The target is a ubiquitin-like domain-containing protein from the yeast family Pichiaceae, and the sequence used here may be just one domain of it.

Target sequence: MVEITIRSLTGRSIPVEIDLQQRVSDLKEVVEVKEGIPPAQQRFLFTGRQLDDDKTLAECGVANGSDLHLVLSLRGGML

The binder is a nanobody, a single antibody domain with the binding loops CDR1, CDR2 and CDR3. Residues are numbered sequentially along each chain, without an antibody numbering scheme.

Starting nanobody: QVQLQESGGGLVQPGGSLRLSCAASGTDSSILFMGWYRQAPGKERELVASISTYDRINYAESVEGRFTISRDNVKNTLYLQMNSLKPEDTAMYYCRDLITESWGQGTQVTVSS

This is the structural model for those sequences.
């Protein structure tokens, strides 16, 4: 269990407690419930990389105290 | 605030089965993203299983194939069916609401001959 910070486009900081064995897609669901943003519109940037949905947070190199930047999809992210 | 209460723990022989329940109540009692955790003596609390808002399920490698997480949205209850129990499954088991970050009180599971 670690705490991470989601930095939104509006400059807001959203603290989230999560297990690093959970996936980026799980994080997007937590953010959806907290912020009302559909997962398909969420893009997370960490260490200069966009994170893939199927990767665990650990596989992405996320650790306790990590900052992730949330960027909204310009294309709507609909499928 | 959600309030979580676990039940169903107990003493069981190796190879046995138990079913844990976690009843959710309170002003925000929706069970949208839930998890089961366990803590053995002298160890850190670890994730056992989770079920997401859209029913995506994750299991710890040590329990996959033996444990089944499920939920009943009518009863606001989370379950953990634990089969083929081993002594290393002995721990205090907690449910958690991953949205509100709330914890239950825990229920003890002891697997010994």
């Amino acid at each position: 269990m670690v705490e991470i910070t989601i930095r939104s486009l509006t400059g807001r900081s959203i603290p989230v407690e999560i297990d690093l064995q959970q996936r980026v897609s799980d994080l997007k669901e937590v953010v959806e419930v907290k912020e009302g943003i559909p997962p398909a519109q969420q893009r997370f940037l960490f260490t200069g990389r966009q994170l893939d949905d199927d990767k665990t947070l650990a596989e992405c190199g996320v650790a306790n105290g990590s900052d992730l930047h949330l960027v909204l999809s310009l294309r709507g992210g609909m499928l | 605030q959600v309030q979580l209460q676990e039940s169903g723990g107990g003493l069981v022989q190796p190879g046995g089965s138990l079913r844990l329940s976690c009843a959710a109540s309170g002003t925000d009692s929706s069970i949208l993203f839930m998890g089961w955790y366990r803590q053995a003596p002298g160890k850190e609390r670890e994730l056992v299983a989770s079920i997401s808002t859209y029913d995506r399920i994750n299991y710890a490698e040590s329990v996959e194939g033996r444990f089944t997480i499920s939920r009943d949205n009518v009863k606001n209850t989370l379950y953990l069916q634990m089969n083929s129990l081993k002594p290393e499954d002995t721990a205090m088991y907690y449910c958690r609401d991953l949205i509100t970050e709330s914890w239950g009180q825990g229920t003890q599971v002891t697997v010994s001959s």

The site on the target centres on a helix face carrying Asp26, Glu29, Val30, Glu32, Val33 and Lys34, with Pro39 nearby. It extends to a strand running from Pro15 to Glu17 and to the loop residues Met1, Asp19, Gln21 and Gln22. Much of this surface is acidic, while the valines offer a small hydrophobic patch.

In the starting design, the nanobody's CDR2 lies along the helix's acidic residues, while Leu32 and Phe33 of CDR1 and Ile99 of CDR3 reach the valines. Its Arg96 and Glu101 meet the target's Glu17, and its framework residues Tyr37, Leu47 and Trp103 cover the area around the target's Met1 and Asp19. All structures and outcomes here come from a structure prediction model, so real binding may differ. Each mutant is made from the running best, initially the starting design, and compared with it.

The first mutant carries R56S in CDR2, and the predicted effect is negative. The nanobody's Arg56 forms salt bridges with the target's Asp26 and Glu29, and it both packs against and hydrogen-bonds to Ser25. With serine there, the model cannot place the nanobody with confidence. Serine is short and uncharged, so a reasonable inference is that the acidic helix calls for a positive side chain with some reach.

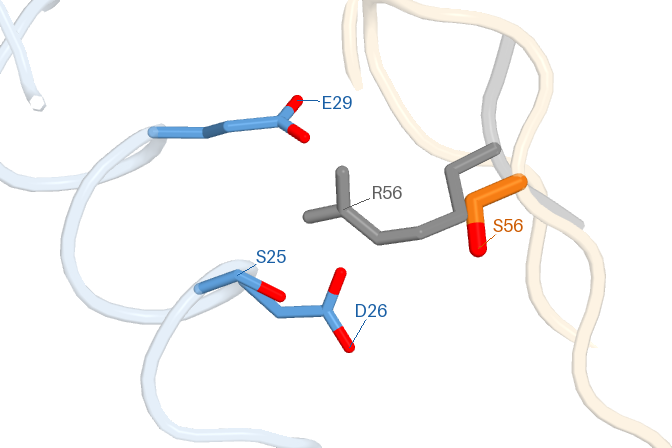
R56S beside the target's Ser25, Asp26 and Glu29, with the old side chain in gray, the new one in orange and target residues in blue. Dashes in these pictures mark polar contacts in a single prediction; the text follows the consensus of the predictions, so the two can differ.

Pairing L32N with R56S also has a negative predicted effect. Besides giving up the salt bridges of Arg56, this mutant replaces a CDR1 leucine that rests on the target's Val33 with a polar asparagine. No reliable binding arrangement emerges. Since R56S is harmful by itself, the pair says little about position 32, except that asparagine does not rescue the design.

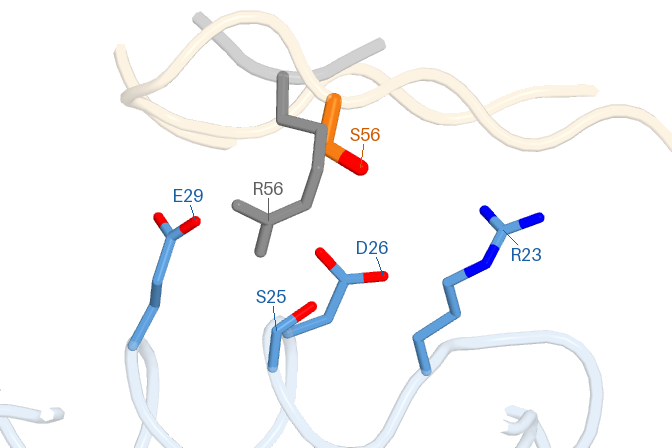
R56S in the L32N and R56S mutant, with the target's Arg23, Ser25, Asp26 and Glu29.

For Y54Q together with R56Q, the predicted effect is again negative. The nanobody's Tyr54 packs against the target's Glu29 and Glu32, with a backbone hydrogen bond to the former and a side-chain bond to the latter. Glutamine can make hydrogen bonds, but it supplies neither tyrosine's ring nor arginine's charge, and the modelled complex becomes uncertain. The result fits a need for charge at position 56, although either swap could contribute.

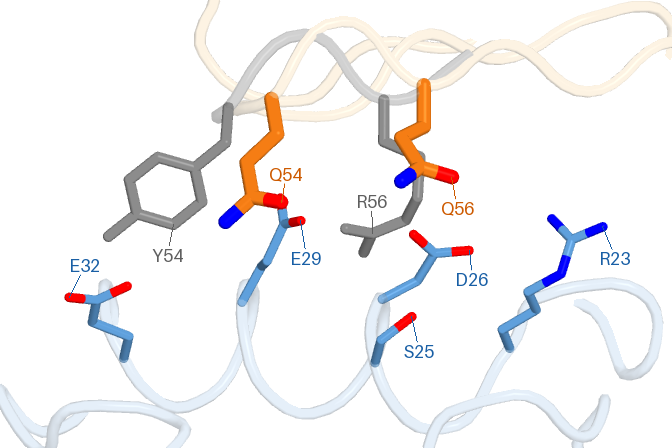
Y54Q and R56Q near the target's Arg23, Ser25, Asp26, Glu29 and Glu32.

The next mutant combines Y54F with R96N, and its predicted effect is negative. Phenylalanine keeps the ring at position 54 but lacks the hydroxyl that can bond to the target's Glu32. In CDR3, asparagine replaces an arginine that lies against the target's Met1 and forms a salt bridge with Glu17. The model finds no dependable placement. Both swaps remove a partner for an acidic residue, and their shares of the loss cannot be separated.

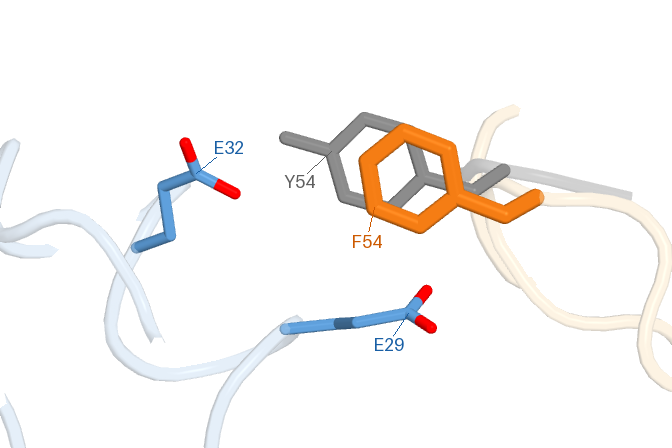
Y54F in the Y54F and R96N mutant, with the target's Glu29 and Glu32.

T53Y has a neutral predicted effect. The nanobody's Thr53 bonds to the target's Glu29 through its backbone, and tyrosine preserves that bond while laying its ring against Glu32 and Val33. Elsewhere, the nanobody's Ile99 gains a backbone hydrogen bond to the target's Lys34. The position evidently has room for a large side chain, but extra contacts do not automatically improve a design, and the swap is not kept.

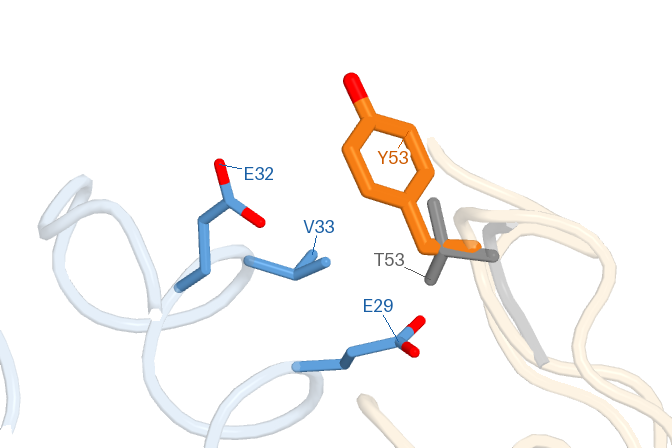
T53Y alongside the target's Glu29, Glu32 and Val33.

With R56K, the predicted effect is also neutral. Lysine retains the salt bridges to the target's Asp26 and Glu29 and a hydrogen bond to Ser25, though it loses arginine's packing on Ser25 and the bond to that residue's backbone. Set beside the serine and glutamine mutants, this suggests that a long, positive side chain matters more here than arginine's particular shape. The running best keeps Arg56.

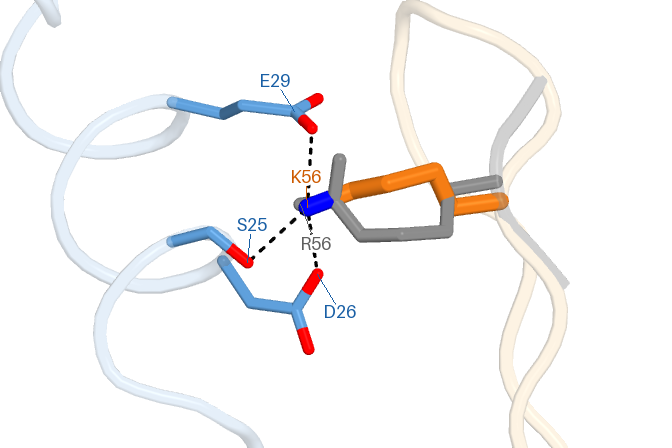
R56K facing the target's Ser25, Asp26 and Glu29.

Making F33L and S52K together gives a negative predicted effect. The nanobody's Phe33 spreads across the target's Asp26, Glu29 and Val30, and Ser52 hydrogen-bonds to Glu29. The mutant has no trustworthy docked structure. Leucine may cover the helix less well than a flat ring, or lysine may be too long for the space that serine occupies, and this pair cannot distinguish the two.

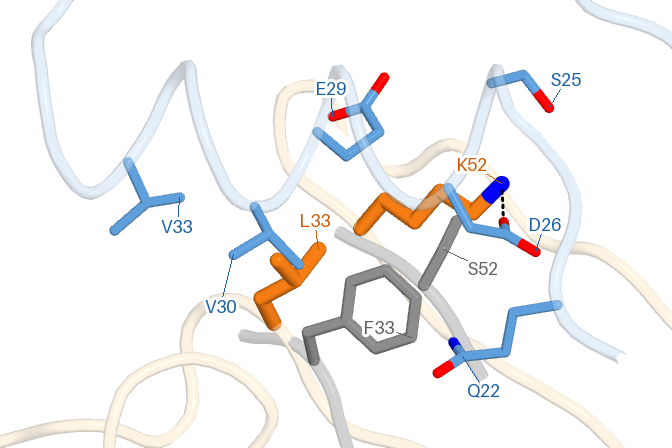
F33L and S52K among the target's Gln22, Ser25, Asp26, Glu29, Val30 and Val33.

The single swap S52R is negative in its predicted effect. On charge alone, arginine looks a good replacement for a serine that bonds to the target's Glu29, yet the model no longer settles on a binding mode. Position 52 probably sits too close to the helix for so long a side chain, which would fit the lysine mutant too. A complementary charge helps only where there is room for it.

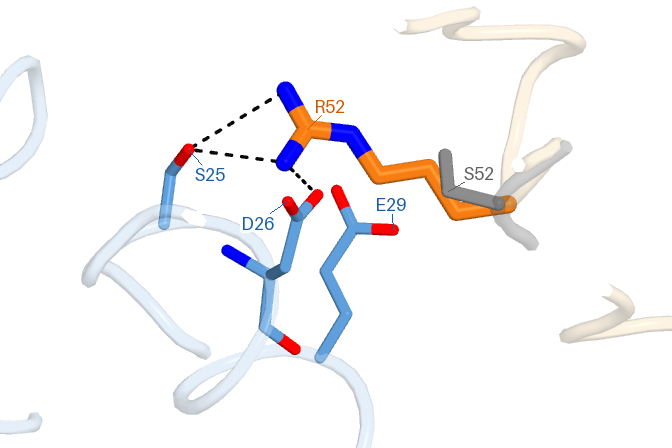
S52R near the target's Ser25, Asp26 and Glu29.

S52F likewise brings a negative predicted effect. Phenylalanine cannot reproduce serine's hydrogen bond to the target's Glu29, and it brings a bulky nonpolar ring close to acidic groups. How this mutant would sit on the target is unresolved. Since both charged and uncharged large residues fare poorly at position 52, crowding is the simplest shared explanation.

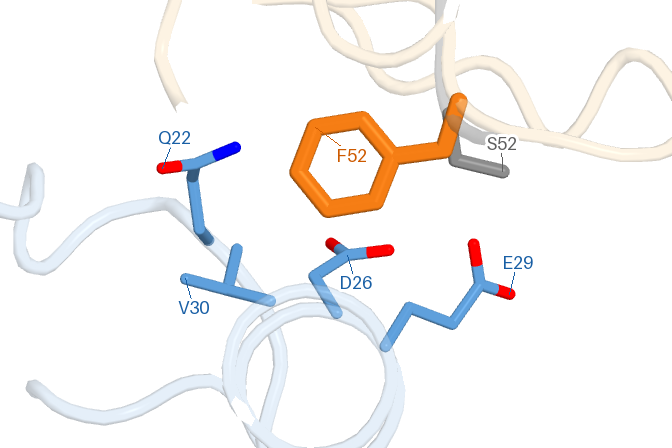
S52F with the target's Gln22, Asp26, Glu29 and Val30.

For Y54R, the predicted effect is strongly positive. Arginine keeps the backbone hydrogen bond and the packing at the target's Glu29, replaces tyrosine's hydrogen bond to Glu32 with a salt bridge, and reaches Pro39. Other nanobody residues join in: Thr53 packs against the target's Glu29, Asn58 bonds to Gln22, and the backbone of Ile99 bonds to Lys34. The likely reason for the gain is that position 54 has the space for a long side chain to bring positive charge to the acidic helix. This mutant becomes the running best.

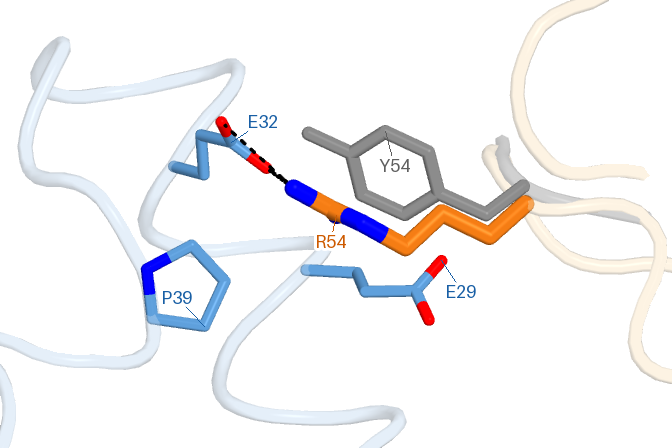
Y54R with the target's Glu29, Glu32 and Pro39.

On this new background, T53I leaves the prediction about where it was, a neutral effect. Isoleucine maintains the backbone bond and packing at the target's Glu29 but lacks the hydroxyl with which threonine also bonds to it. The nanobody's Arg54 picks up a salt bridge to Glu29, while its Leu32 comes away from the target's Val33. These changes may roughly cancel, and Thr53 stays for this step.

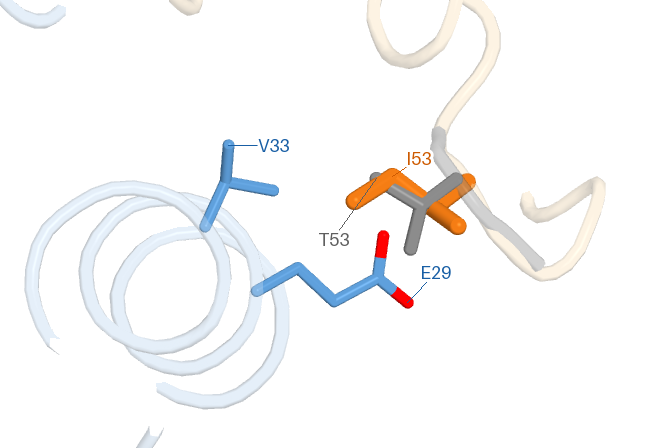
T53I next to the target's Glu29 and Val33.

The predicted effect of L32N with L98F is neutral as well. Asn32 only grazes the target's Val33, where leucine had packed. In CDR3, Leu98 makes just glancing contact with the target's Gln22 and Val30, whereas phenylalanine settles against Gln22. The nanobody's Ser50 and Asn58 lose their hydrogen bonds to Gln22, and Thr53 stops packing on Glu29. Leu32 appears dispensable in this combination, though one swap could be offsetting the other. Neither is carried forward.

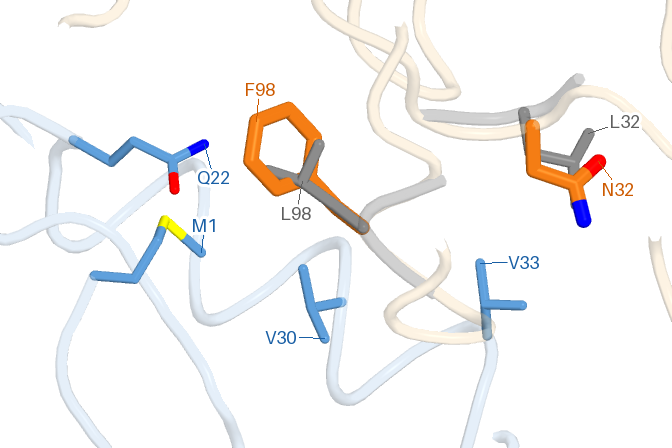
L32N and L98F with the target's Met1, Gln22, Val30 and Val33.

S52N has a negative predicted effect. Locally it looks attractive, since asparagine hydrogen-bonds to both Asp26 and Glu29 of the target and packs on Glu29, where serine only bonded to Glu29. The nanobody's Arg54 also gains a salt bridge to Glu29, and Leu47 reaches Gln21. However, Arg54 loses its backbone bond to Glu29 and its contact with Pro39, and Phe33 no longer packs on Glu29. Even this modest increase in size may disturb the neighbouring residues, and the swap is not adopted.

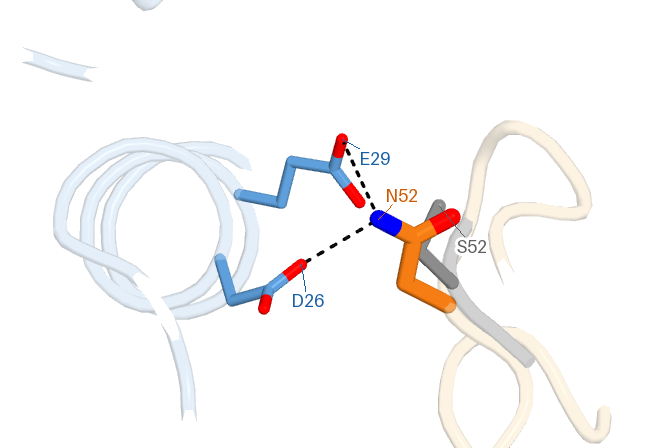
S52N beside the target's Asp26 and Glu29.

With F33Y, the predicted effect is strongly negative. The swap adds only a hydroxyl to the ring that lies on the target's Asp26, Glu29 and Val30, yet the model loses confidence in the complex. The ring probably occupies a snug space, where an added polar group would either clash or be buried without a partner. A swap that looks conservative can be costly in the middle of an interface.

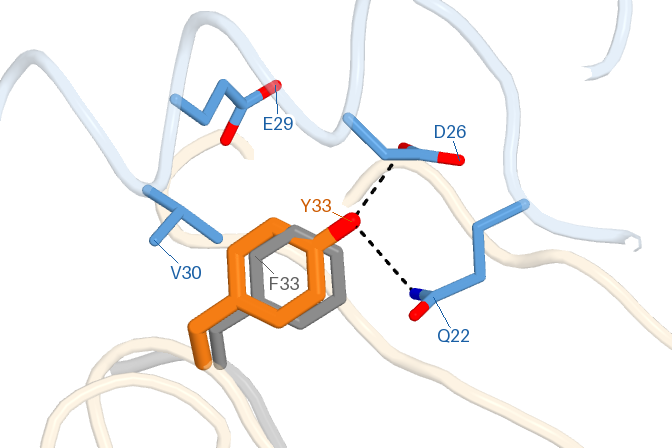
F33Y among the target's Gln22, Asp26, Glu29 and Val30.

Combining F33P and S52V also produces a large negative predicted effect. Proline removes the aromatic surface that covers the target's helix and constrains the CDR1 backbone, while valine cannot make serine's hydrogen bond to the target's Glu29. No convincing placement is found. Both positions have already proved sensitive, so the loss cannot be assigned to just one.

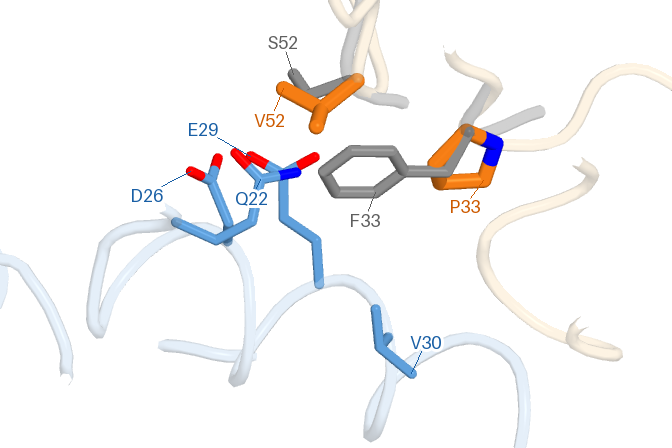
F33P and S52V laid onto the earlier design's pose, with the target's Gln22, Asp26, Glu29 and Val30.

When S52N and T53I are made together, the predicted effect is positive. Asn52 bonds to the target's Asp26 and Glu29 and packs on Glu29, while Ile53 retains the backbone bond and packing at Glu29. As with S52N alone, Arg54 gains a salt bridge to Glu29 but loses its backbone bond and its contact with Pro39, and Phe33 comes off Glu29. The nanobody's Arg56 also moves near the like charge of the target's Arg23.

These contacts do not explain why the pair helps when one swap alone is negative and the other neutral. Isoleucine may help the loop accommodate asparagine, but that is conjecture. The benefit belongs to the combination, and both swaps join Y54R in the running best.

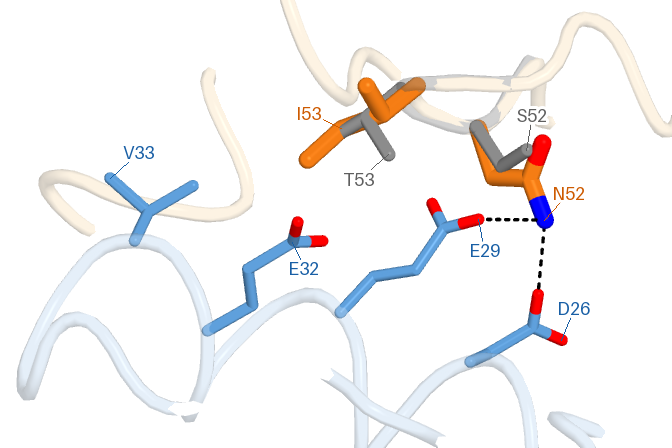
S52N and T53I with the target's Asp26, Glu29, Glu32 and Val33.

L98V in CDR3 gives a positive predicted effect. Leucine only brushes the target's Gln22 and Val30, and valine brushes Val30 alone, so the more telling changes lie elsewhere. The nanobody's Phe33 now packs on the target's Gln22, Arg54 recovers its backbone bond to Glu29, and Arg96 bonds to the backbone of Glu17, although Tyr37 loses its hydrogen bond to Asp19. A compact side chain branched close to the backbone may let the surrounding residues settle better. Val98 enters the running best.

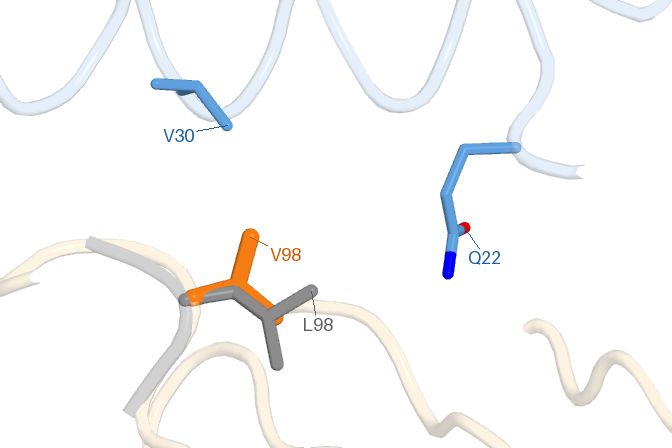
L98V near the target's Gln22 and Val30.

At the same position, V98I is neutral in its predicted effect. Isoleucine, like leucine, makes only light contact with the target's Gln22 and Val30. The nanobody's Tyr37 regains its bond to Asp19, Leu47 packs on Gln21 and Arg56 on Arg23, while Arg54 stops packing on Glu29. Isoleucine has leucine's size but valine's branching, which hints that shape matters more here than size alone. Valine is retained.

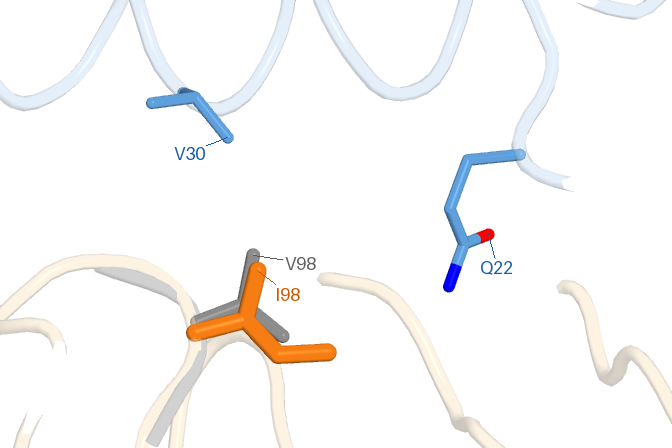
V98I near the target's Gln22 and Val30.

For I99S, the predicted effect is negative. The nanobody's Ile99 covers the target's Val30 and Val33, whereas serine reaches only Val33. Phe33 also loses its packing on the target's Gln22, and Arg54 its packing on Glu29. A new salt bridge from the nanobody's Glu101 to Lys34 and a backbone bond from Leu47 to Asp19 do not make up the difference. The valine patch appears to need a substantial hydrophobic partner, so Ile99 stays.

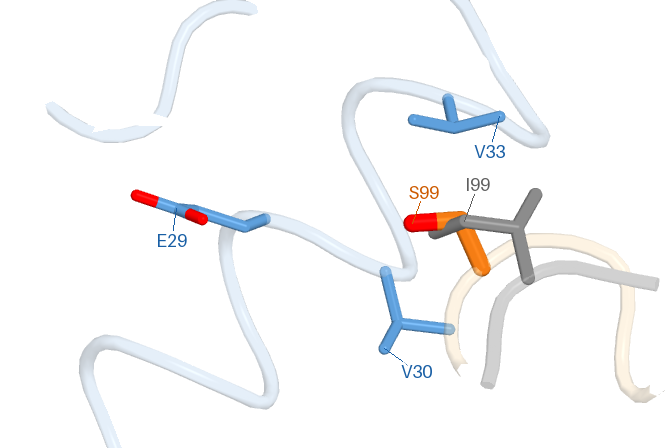
I99S with the target's Glu29, Val30 and Val33.

The best design overall carries S52N, T53I, Y54R and L98V. Its predicted effect relative to the starting nanobody is strongly positive, and its interface is modelled with confidence.

Final nanobody: QVQLQESGGGLVQPGGSLRLSCAASGTDSSILFMGWYRQAPGKERELVASINIRDRINYAESVEGRFTISRDNVKNTLYLQMNSLKPEDTAMYYCRDVITESWGQGTQVTVSS

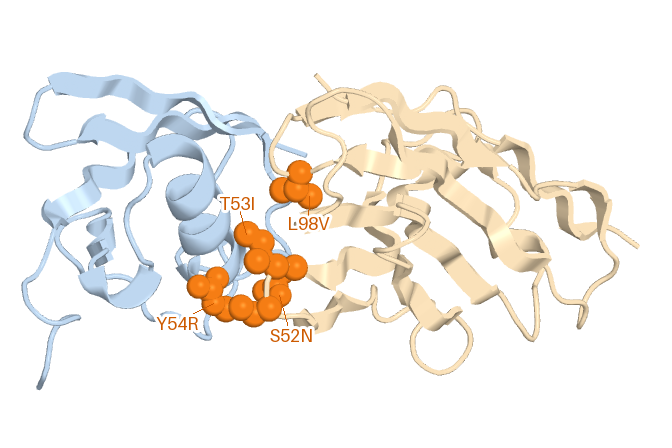
The whole final complex, with the target in pale blue, the nanobody in pale orange and the side chains that differ from the start as orange spheres.

The predictions favor a binder that meets this target's acidic helix with well-placed positive charge and hydrogen bond donors. Arginine at nanobody position 54, paired with the target's Glu29 and Glu32, gives the largest gain. Position 56 prefers arginine or lysine on the starting background, although it is not among the clear contacts of the final model. Position 52 suits a small polar residue facing Asp26 and Glu29: serine, or asparagine when accompanied by Ile53. Position 53 is more tolerant, keeping its backbone bond to Glu29 with varied side chains.

Against the target's valines, the predictions favor phenylalanine at nanobody position 33 and a hydrophobic residue such as isoleucine at 99, with valine or isoleucine beside it at 98. The nanobody's Arg96 and Glu101 at the target's Glu17, Ser50 and Asn58 at the Gln21–Gln22 loop, and Tyr37, Leu47 and Trp103 around Met1 and Asp19 complete the modelled interface, though none is tested alone. The changes to avoid are long or bulky residues at 52, a hydroxyl on the ring at 33, loss of the positive charge at 56, and a small polar residue at 99.